# Side-chain replacements in a nanobody against a Sulfolobaceae nucleotidyl transferase domain

A methionine projects from a helix of the target, beside a hydrophobic stretch of strand and a cluster of aspartates. This surface belongs to a polymerase nucleotidyl transferase domain-containing protein from Sulfolobaceae, and the binder is a 126-residue nanobody. All structures and changes in binding are computed, not measured.

Target sequence: MEKVVENFVEKVKEKYEGKVTIVLFGSRARGDYWPSSDYDFMIFLERVEDKTKEAYEIYKLKRGFSADIIVLSKDELKDKIVEKMLEDKIVIYDGLGLFR

Starting nanobody: QVQLVETGGGLVQPGGSLRLSCTASGFTSSLGWMNWVRQAPGKGLEWLSGISRDGRSTYYADSVKGRFTISRDNAKNTLYLQMNSLQPDDTAVYFCAKLFYFDFRNVSPRSGGGYWGQGTQVTVSS

Folding the sequences together gives this model.
Amino acid sequence: MEKVVENFVEKVKEKYEGKVTIVLFGSRARGDYWPSSDYDFMIFLERVEDKTKEAYEIYKLKRGFSADIIVLSKDELKDKIVEKMLEDKIVIYDGLGLFR
Amino acid sequence: QVQLVETGGGLVQPGGSLRLSCTASGFTSSLGWMNWVRQAPGKGLEWLSGISRDGRSTYYADSVKGRFTISRDNAKNTLYLQMNSLQPDDTAVYFCAKLFYFDFRNVSPRSGGGYWGQGTQVTVSS
Repeated sequence: MEKVVENFVEKVKEKYEGKVTIVLFGSRARGDYWPSSDYDFMIFLERVEDKTKEAYEIYKLKRGFSADIIVLSKDELKDKIVEKMLEDKIVIYDGLGLFR
Repeated sequence: QVQLVETGGGLVQPGGSLRLSCTASGFTSSLGWMNWVRQAPGKGLEWLSGISRDGRSTYYADSVKGRFTISRDNAKNTLYLQMNSLQPDDTAVYFCAKLFYFDFRNVSPRSGGGYWGQGTQVTVSS
């Protein structure tokens, strides 16, 4: 994983004091990506009051690479569309204990 | 300023097909994840499909899976929805949208959480 992506992940972990789960999905998780492909992140928090604001604050931590950020509360893991998106996931960090 | 414009709606008979287009302008680069959402008469918004920036990841609501195909042409800043096997309950206004988050149970254009087009009407009737 590229250094700029690792820095982003560490900043997200720091922002939430480890109370976060960070999941990679899409082509980067499947391994069929192009060099120019986005990283697709799904980021789970204990509770989210304003997903738009939270996603924007996380996006501001990203520097030097292209990514899409989807922010969810942990209880949305059960949503059928979320489950489909995560079929080929890579769990980067599981501070909320959502995956075993 | 960012503008999304949908075209391609119209009247079609049951079993017919339509292809919707959404052209984006006012951007210095592609919009990333893009979505199709619809609103049937008297109903709330329903998320239909999403596509990644590079077009290699596509996702569909169960209600349209197998009948609708999302695609994009980044050189033209255009998003597409191919709709086949249309039925009367597919009648709706169809929107393209850039959403800053995914909430498939409570999609809202008024939240300020994305960019939305004005929509294009699709009517499926005998």

Numbering is sequential along each chain and follows no antibody scheme. In the starting model, binder Trp33 lies against target Phe25, Asp68 and Met85, while binder Arg53 and Lys98 form salt bridges with target Asp38 and Asp68, respectively. Each candidate derives from the parent sequence, the best design so far, and its replacements are kept only where stated.

## 1. Candidate S52M, Y59F, F102I

S52M and Y59F alter CDR2, where Ser52 grazes target Asp40 and Tyr59 rests on target Lys84 and Met85. F102I replaces a CDR3 ring lying against target Ile70 and Met85. The prediction is that binding rises sharply, and this candidate becomes the parent sequence.

In a shifted pose, Met52 reaches target Phe25 and Met85, Phe59 adds target Ile81, and Ile102 adds target Leu72, Ile81 and Val82. Binder Arg53 also gains a salt bridge to target Asp40. Fuller burial of the hydrophobic patch probably helps, though no replacement can be credited alone.

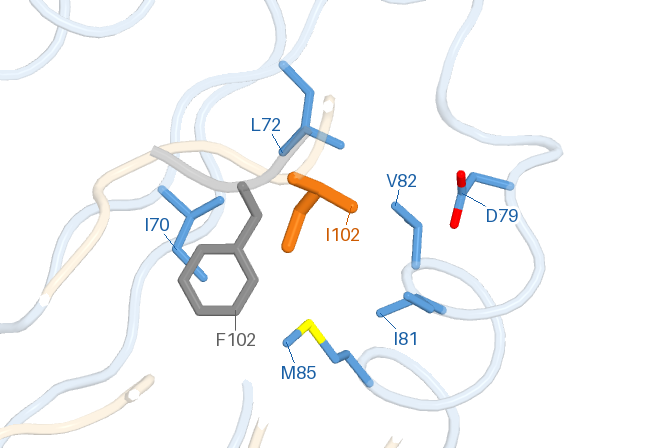
F102I among target Ile70, Leu72, Ile81, Val82 and Met85, with the old side chain gray, the new one orange and target residues blue. Only one of the repeated predictions is pictured each time, with dashes for its possible hydrogen bonds; the discussion ignores those that don't recur across predictions.

## 2. Candidate S29I, R53T

S29I removes a hydroxyl bonded to target Ser66, and R53T removes the arginine bridging target Asp38 and Asp40. The pair is a large predicted loss for binding.

No reliable pose emerges. Threonine has neither the reach nor the charge of arginine, so the aspartates plausibly lose their partner; the missing serine may also matter.

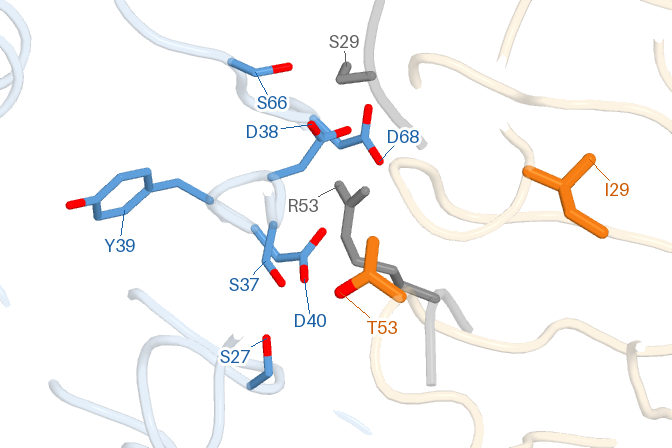
R53T and S29I near target Asp38, Asp40 and Ser66.

## 3. Candidate L31N, F100W

L31N changes a CDR1 residue without a steady contact. F100W enlarges a CDR3 residue that lies on target Ala55 and Tyr56 and pairs its backbone with that of target Val71. Computed affinity drops steeply.

Asn31 hydrogen-bonds to the backbone of target Ile69, but Trp100 only skims the surface. The pose moves, and binder Met52 leaves target Met85. The indole may be too bulky to seat against the helix.

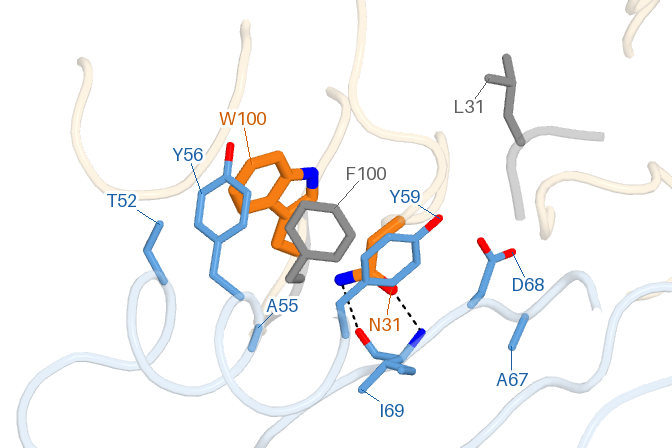
F100W and L31N beside target Ala55, Tyr56, Tyr59 and Ile69.

## 4. Candidate F59W, K98G, F104W

F59W enlarges the ring on target Ile81, Lys84 and Met85, K98G deletes the side chain paired with target Asp68, and F104W alters a glancing contact with Ile81. Next to the parent sequence, this variant is predicted to bind far worse.

The binder shifts, with Trp59 trading target Ile81 for Phe25 and Trp104 settling on Ile81. Gly98 makes no steady contact, and binder Arg53 picks up Asp68. The lost lysine and the added bulk could each disturb the fit.

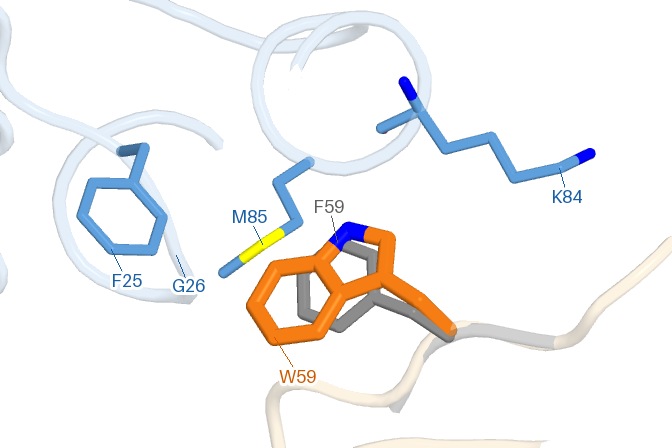
F59W near target Phe25, Lys84 and Met85, with the old binder laid onto the new pose.

## 5. Candidate M52S, F59Y, I102L

M52S, F59Y and I102L change residues that converge on target Met85, the first two back to their starting identities. The computed call is that binding falls sharply.

The complex cannot be placed with confidence. Serine probably leaves target Phe25 and Met85 less covered, and the effect of leucine cannot be separated from the reversions.

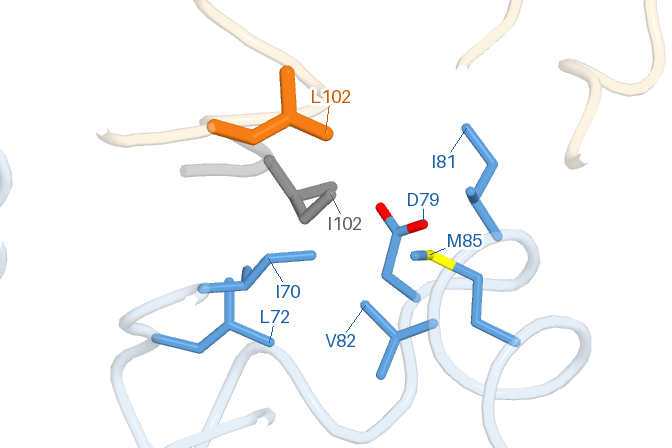
I102L among target Ile70, Leu72, Ile81 and Met85.

## 6. Candidate F59M, K98R

F59M puts a flexible chain in place of the ring on target Ile81, Lys84 and Met85, and K98R changes the partner of target Asp68. Together they are a large loss for modelled binding.

The pose is uncertain. Hydrophobicity and charge are both conserved, which suggests that shape matters at one or both positions.

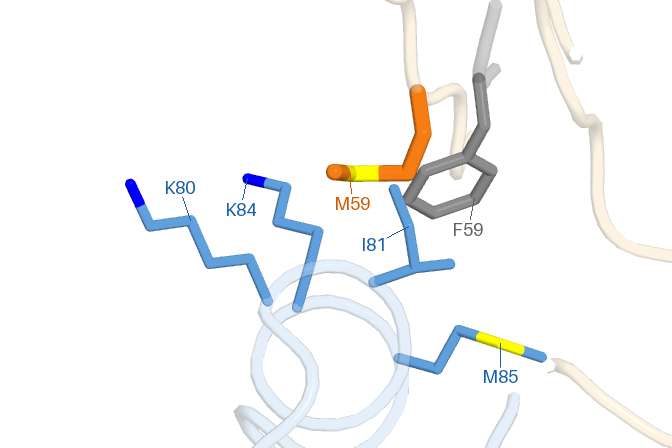
F59M beside target Ile81, Lys84 and Met85.

## 7. Candidate R53L, S111G

R53L neutralizes the partner of target Asp38 and Asp40, while S111G changes a CDR3 residue with no lasting contact. Predicted affinity is far lower.

Leu53 only brushes Asp38, and Gly111 only brushes target Thr52. The lost salt bridges are the likelier cause, since leucine offers carboxylates neither charge nor hydrogen bonds.

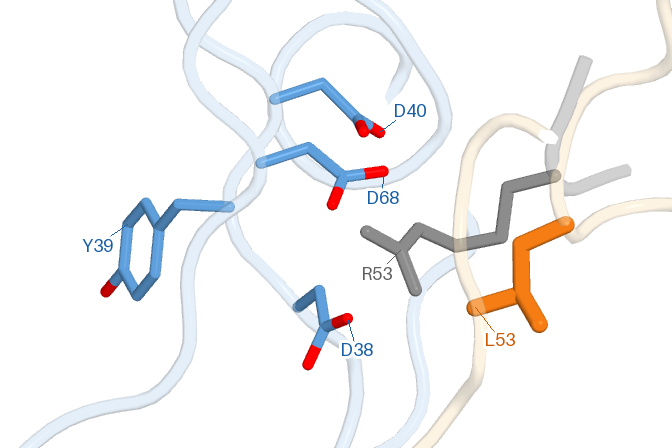
R53L facing target Asp38, Tyr39, Asp40 and Asp68.

## 8. Candidate S30R, G32T

In CDR1, S30R replaces a serine hydrogen-bonded to target Asp38, and G32T adds a side chain at the edge of target Asp68. Compared with the parent sequence, the variant is expected to bind much more weakly.

Arg30 finds no steady partner despite the nearby acids, and Thr32 adds little contact. The pose shifts, breaking the bridge from binder Arg53 to target Asp40. The loop may need small residues to sit this close.

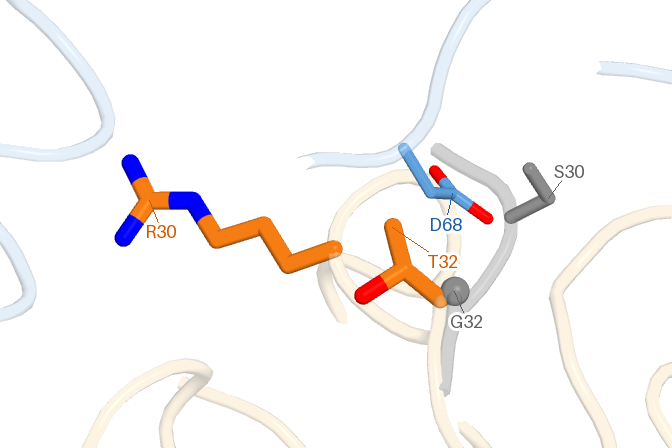
S30R and G32T with target Asp68, the old binder laid onto the new pose.

## 9. Candidate F59W, F100L

F59W enlarges the ring on target Ile81, Lys84 and Met85, and F100L removes the ring on target Ala55 and Tyr56. The prediction puts binding far down.

Trp59 again exchanges target Ile81 for Phe25, and Leu100 contacts target Tyr59. In the altered pose, binder Met52 loses target Met85 and binder Ile102 loses target Ile81, so the cost may spread across the hydrophobic patch.

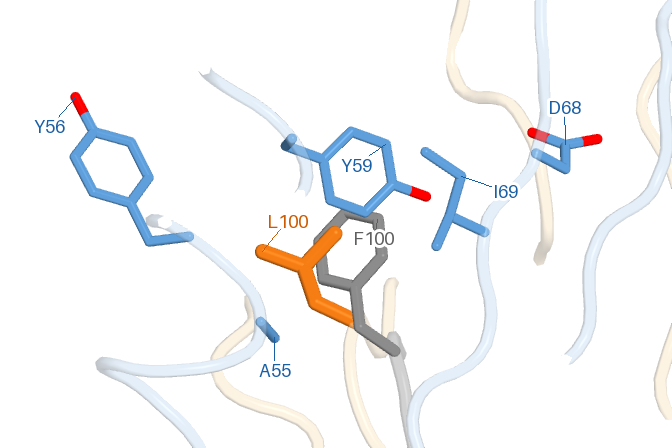
F100L beside target Ala55, Tyr56 and Tyr59.

## 10. Candidate L31D, G32P, F59L

L31D adds charge at a position without steady contact, G32P stiffens the backbone near target Asp68, and F59L removes the ring on target Ile81, Lys84 and Met85. The set is a heavy predicted loss for binding.

No dependable pose is found. An added acid near the target's aspartates, a distorted CDR1 and reduced packing are all possible causes.

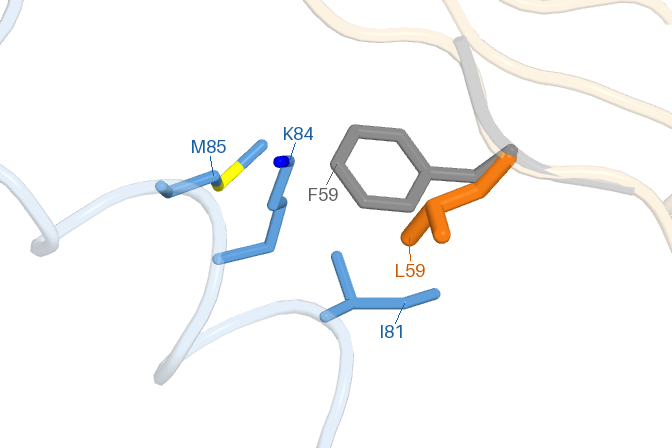
F59L near target Ile81, Lys84 and Met85, with the variant laid onto the parent's pose.

## 11. Candidate K98R, D103K, G114L

K98R and D103K alter the salt-bridge partners of target Asp68 and Lys51, respectively. G114L replaces a glycine whose backbone bonds to target Tyr56. Modelled affinity falls a long way.

Without a trustworthy pose, contacts cannot explain the result. K98R also occurs in candidate 6, which casts suspicion on it without isolating it.

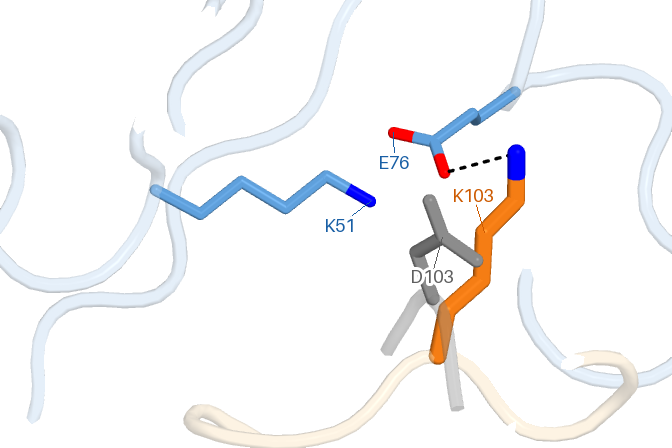
D103K with target Lys51 and Glu76.

## 12. Candidate F59T, F104L, G113A

F59T shrinks the residue on target Ile81, Lys84 and Met85. F104L and G113A change light contacts with target Ile81 and Thr52, respectively. Against the parent sequence, the variant is predicted to bind far less well.

Its placement is unresolved. A short, polar threonine probably cannot cover the helix as phenylalanine does, although the other replacements may contribute.

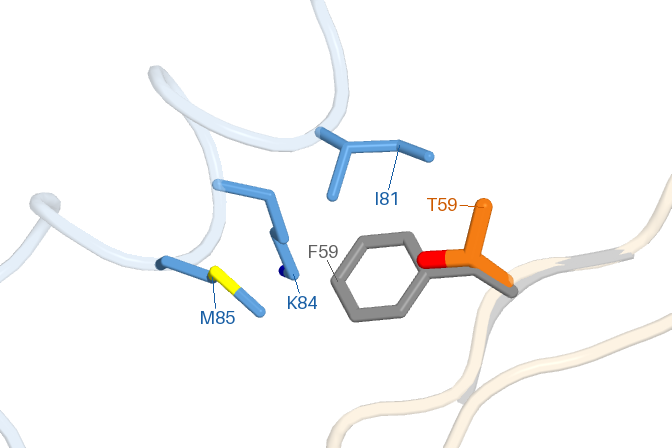
F59T near target Ile81, Lys84 and Met85, with the variant laid onto the parent's pose.

## 13. Candidate S29N, F100L, D103E

S29N changes the partner of target Ser66, F100L the ring on target Ala55 and Tyr56, and D103E the partner of target Lys51. The computed verdict is much weaker binding.

Asn29 and Glu103 preserve their polar contacts. Leu100 touches target Ala55 and Tyr59 but loses Tyr56 and the backbone bond to Val71, while binder Ile102 leaves target Ile81. The same losses occur in candidate 9, making F100L the leading suspect.

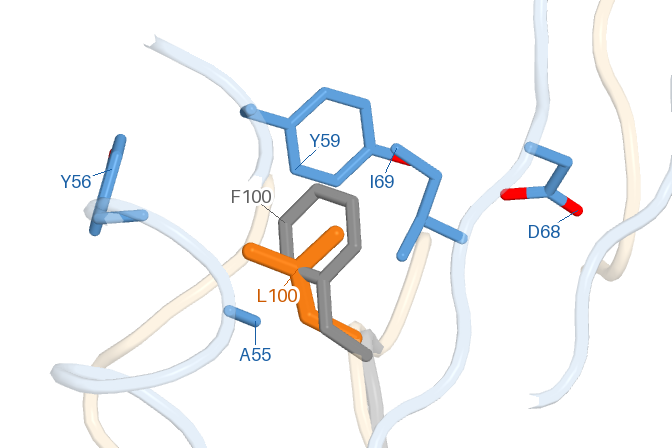
F100L with target Ala55, Tyr56, Tyr59 and Ile69.

## 14. Candidate F59R, Y101F

F59R puts a cation where the ring meets target Ile81, Lys84 and Met85, and Y101F removes the hydroxyl from a residue resting on target Lys51. The combination is a major loss for predicted binding.

The model gives no secure pose. Arginine may be repelled by Lys84 and is probably a poor match for its nonpolar neighbors.

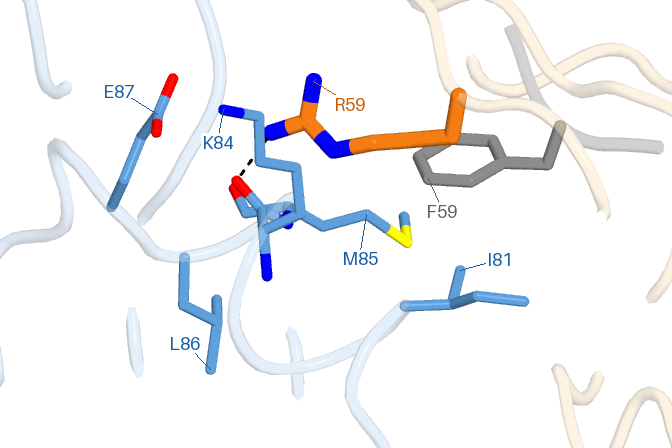
F59R beside target Ile81, Lys84, Met85 and Glu87.

## 15. Candidate D103K, F104A

D103K reverses a charge that pairs with target Lys51 but lies close to target Glu76. F104A trims a ring that grazes target Ile81. Predicted affinity goes up, and this candidate becomes the parent sequence.

Lys103 forms a salt bridge with target Asp79 and lies against Ile81, while Ala104 has no steady contact. Binder Tyr115 also comes to rest on target Tyr56. Lysine plausibly relieves repulsion from Glu76 while adding nonpolar contact, though the alanine may share the credit. The loss in candidate 11 may therefore stem from the replacements accompanying D103K there.

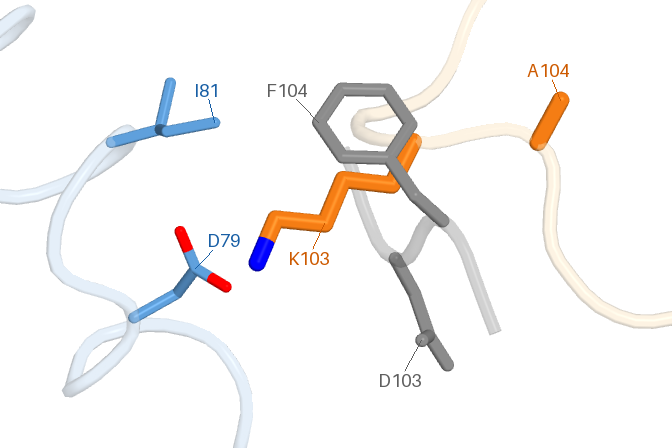
D103K and F104A near target Asp79 and Ile81, with the old binder laid onto the new pose.

## 16. Candidate F59V, Y115I

F59V removes the ring on target Ile81, Lys84 and Met85, and Y115I removes the ring on target Tyr56. Next to the new parent sequence, the variant is predicted to bind worse.

Val59 retains only Ile81, Ile115 scarcely reaches Tyr56, and binder Ser30 loses target Asp38. The branched side chains appear too short to cover what the rings do.

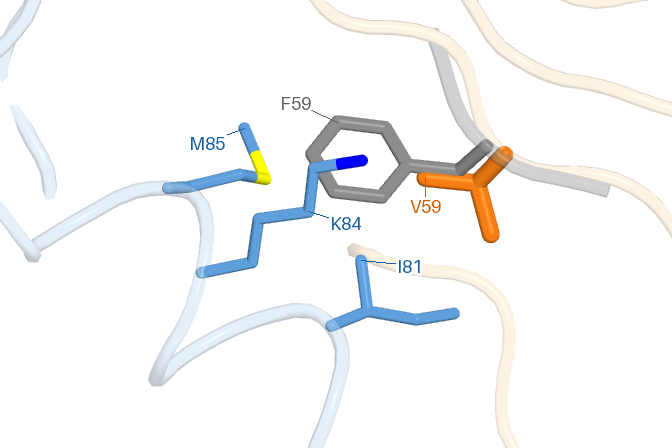
F59V beside target Ile81, Lys84 and Met85.

## 17. Candidate M52G, F59Y

M52G deletes the side chain on target Phe25 and Met85, and F59Y adds a hydroxyl to the ring on target Ile81, Lys84 and Met85. The predicted call is a steep fall in binding.

No convincing pose results. As in candidate 5, losing methionine probably leaves a gap, but tyrosine accompanies that loss both times.

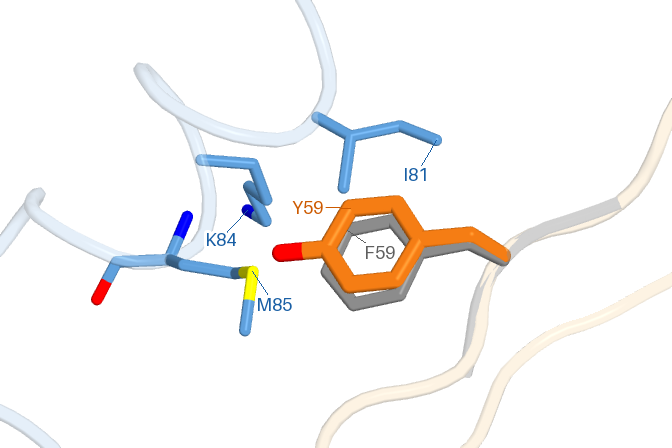
F59Y near target Ile81, Lys84 and Met85, with the variant laid onto the parent's pose.

## 18. Candidate F59Y, I102F

F59Y and I102F restore starting residues at positions that touch target Ile81 and Met85, with Ile102 also reaching target Ile70 and Leu72. The double reversion is a large computed loss for binding.

Tyr59 keeps the same partners, whereas Phe102 gains target Asp79 and Val82 but leaves Ile70. Binder Trp33 loses Ile81, and binder Ser30 loses target Asp38. The larger ring may fit poorly between strand and helix, or the hydroxyl may be costly to bury. Retaining Met52 does not prevent the loss.

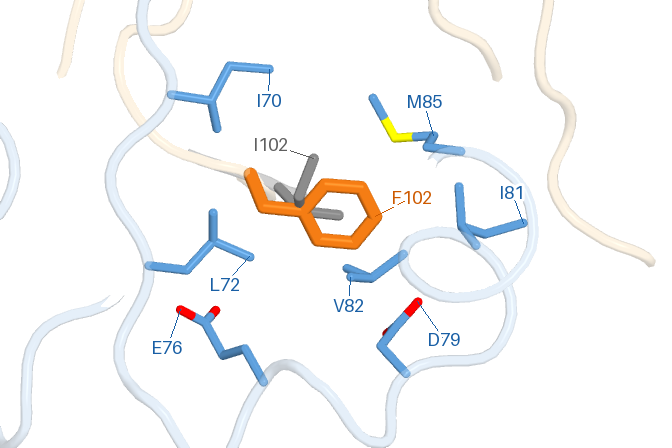
I102F among target Ile70, Leu72, Asp79, Ile81, Val82 and Met85.

## 19. Candidate S30G, M52S, I102F

S30G removes a hydroxyl bonded to target Asp38, M52S shortens the residue on target Phe25 and Met85, and I102F enlarges the one between target Ile70 and Ile81. Expected affinity is sharply lower.

The binding geometry remains uncertain. Polar and hydrophobic contacts probably suffer together, and their shares cannot be separated.

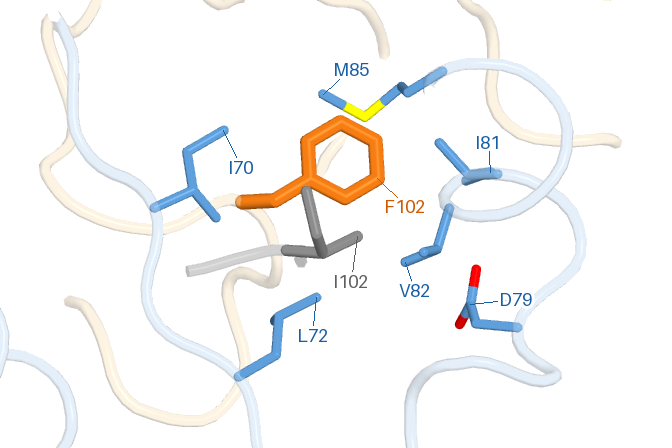
I102F with target Ile70, Leu72, Ile81 and Met85.

## The final design and what the target favors

Candidate 15 is the best design overall. It carries S52M, Y59F, F102I, D103K and F104A, has a confidently modelled interface, and is predicted to bind far better than the starting nanobody.

Final sequence: QVQLVETGGGLVQPGGSLRLSCTASGFTSSLGWMNWVRQAPGKGLEWLSGIMRDGRSTFYADSVKGRFTISRDNAKNTLYLQMNSLQPDDTAVYFCAKLFYIKARNVSPRSGGGYWGQGTQVTVSS

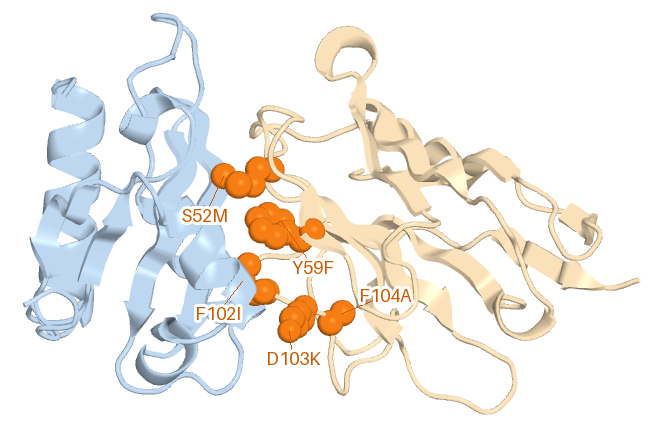
The final complex, with the target pale blue, the binder pale orange and side chains that differ from the start as orange spheres.

The predictions favor close hydrophobic cover around target Met85, supplied by binder Trp33, a long, flexible Met52, an aromatic Phe59 and a branched Ile102. On the helix bearing target Tyr56, they favor the rings of binder Phe100 and Tyr115, with the backbone of Phe100 also paired to the strand at target Val71.

Around this core, the target's acids are best met by well-placed cations: binder Arg53 at Asp38 and Asp40, binder Lys98 at Asp68, and binder Lys103 at Asp79. Small residues at binder positions 30 and 32 appear to suit CDR1, and position 104 needs no ring alongside Lys103.

Because every candidate combines replacements, these preferences are inferences. On the binder, the predictions argue against shortening Met52, neutralizing Arg53, crowding CDR1, or exchanging Phe59, Lys98, Phe100 or Ile102, even for chemically similar side chains.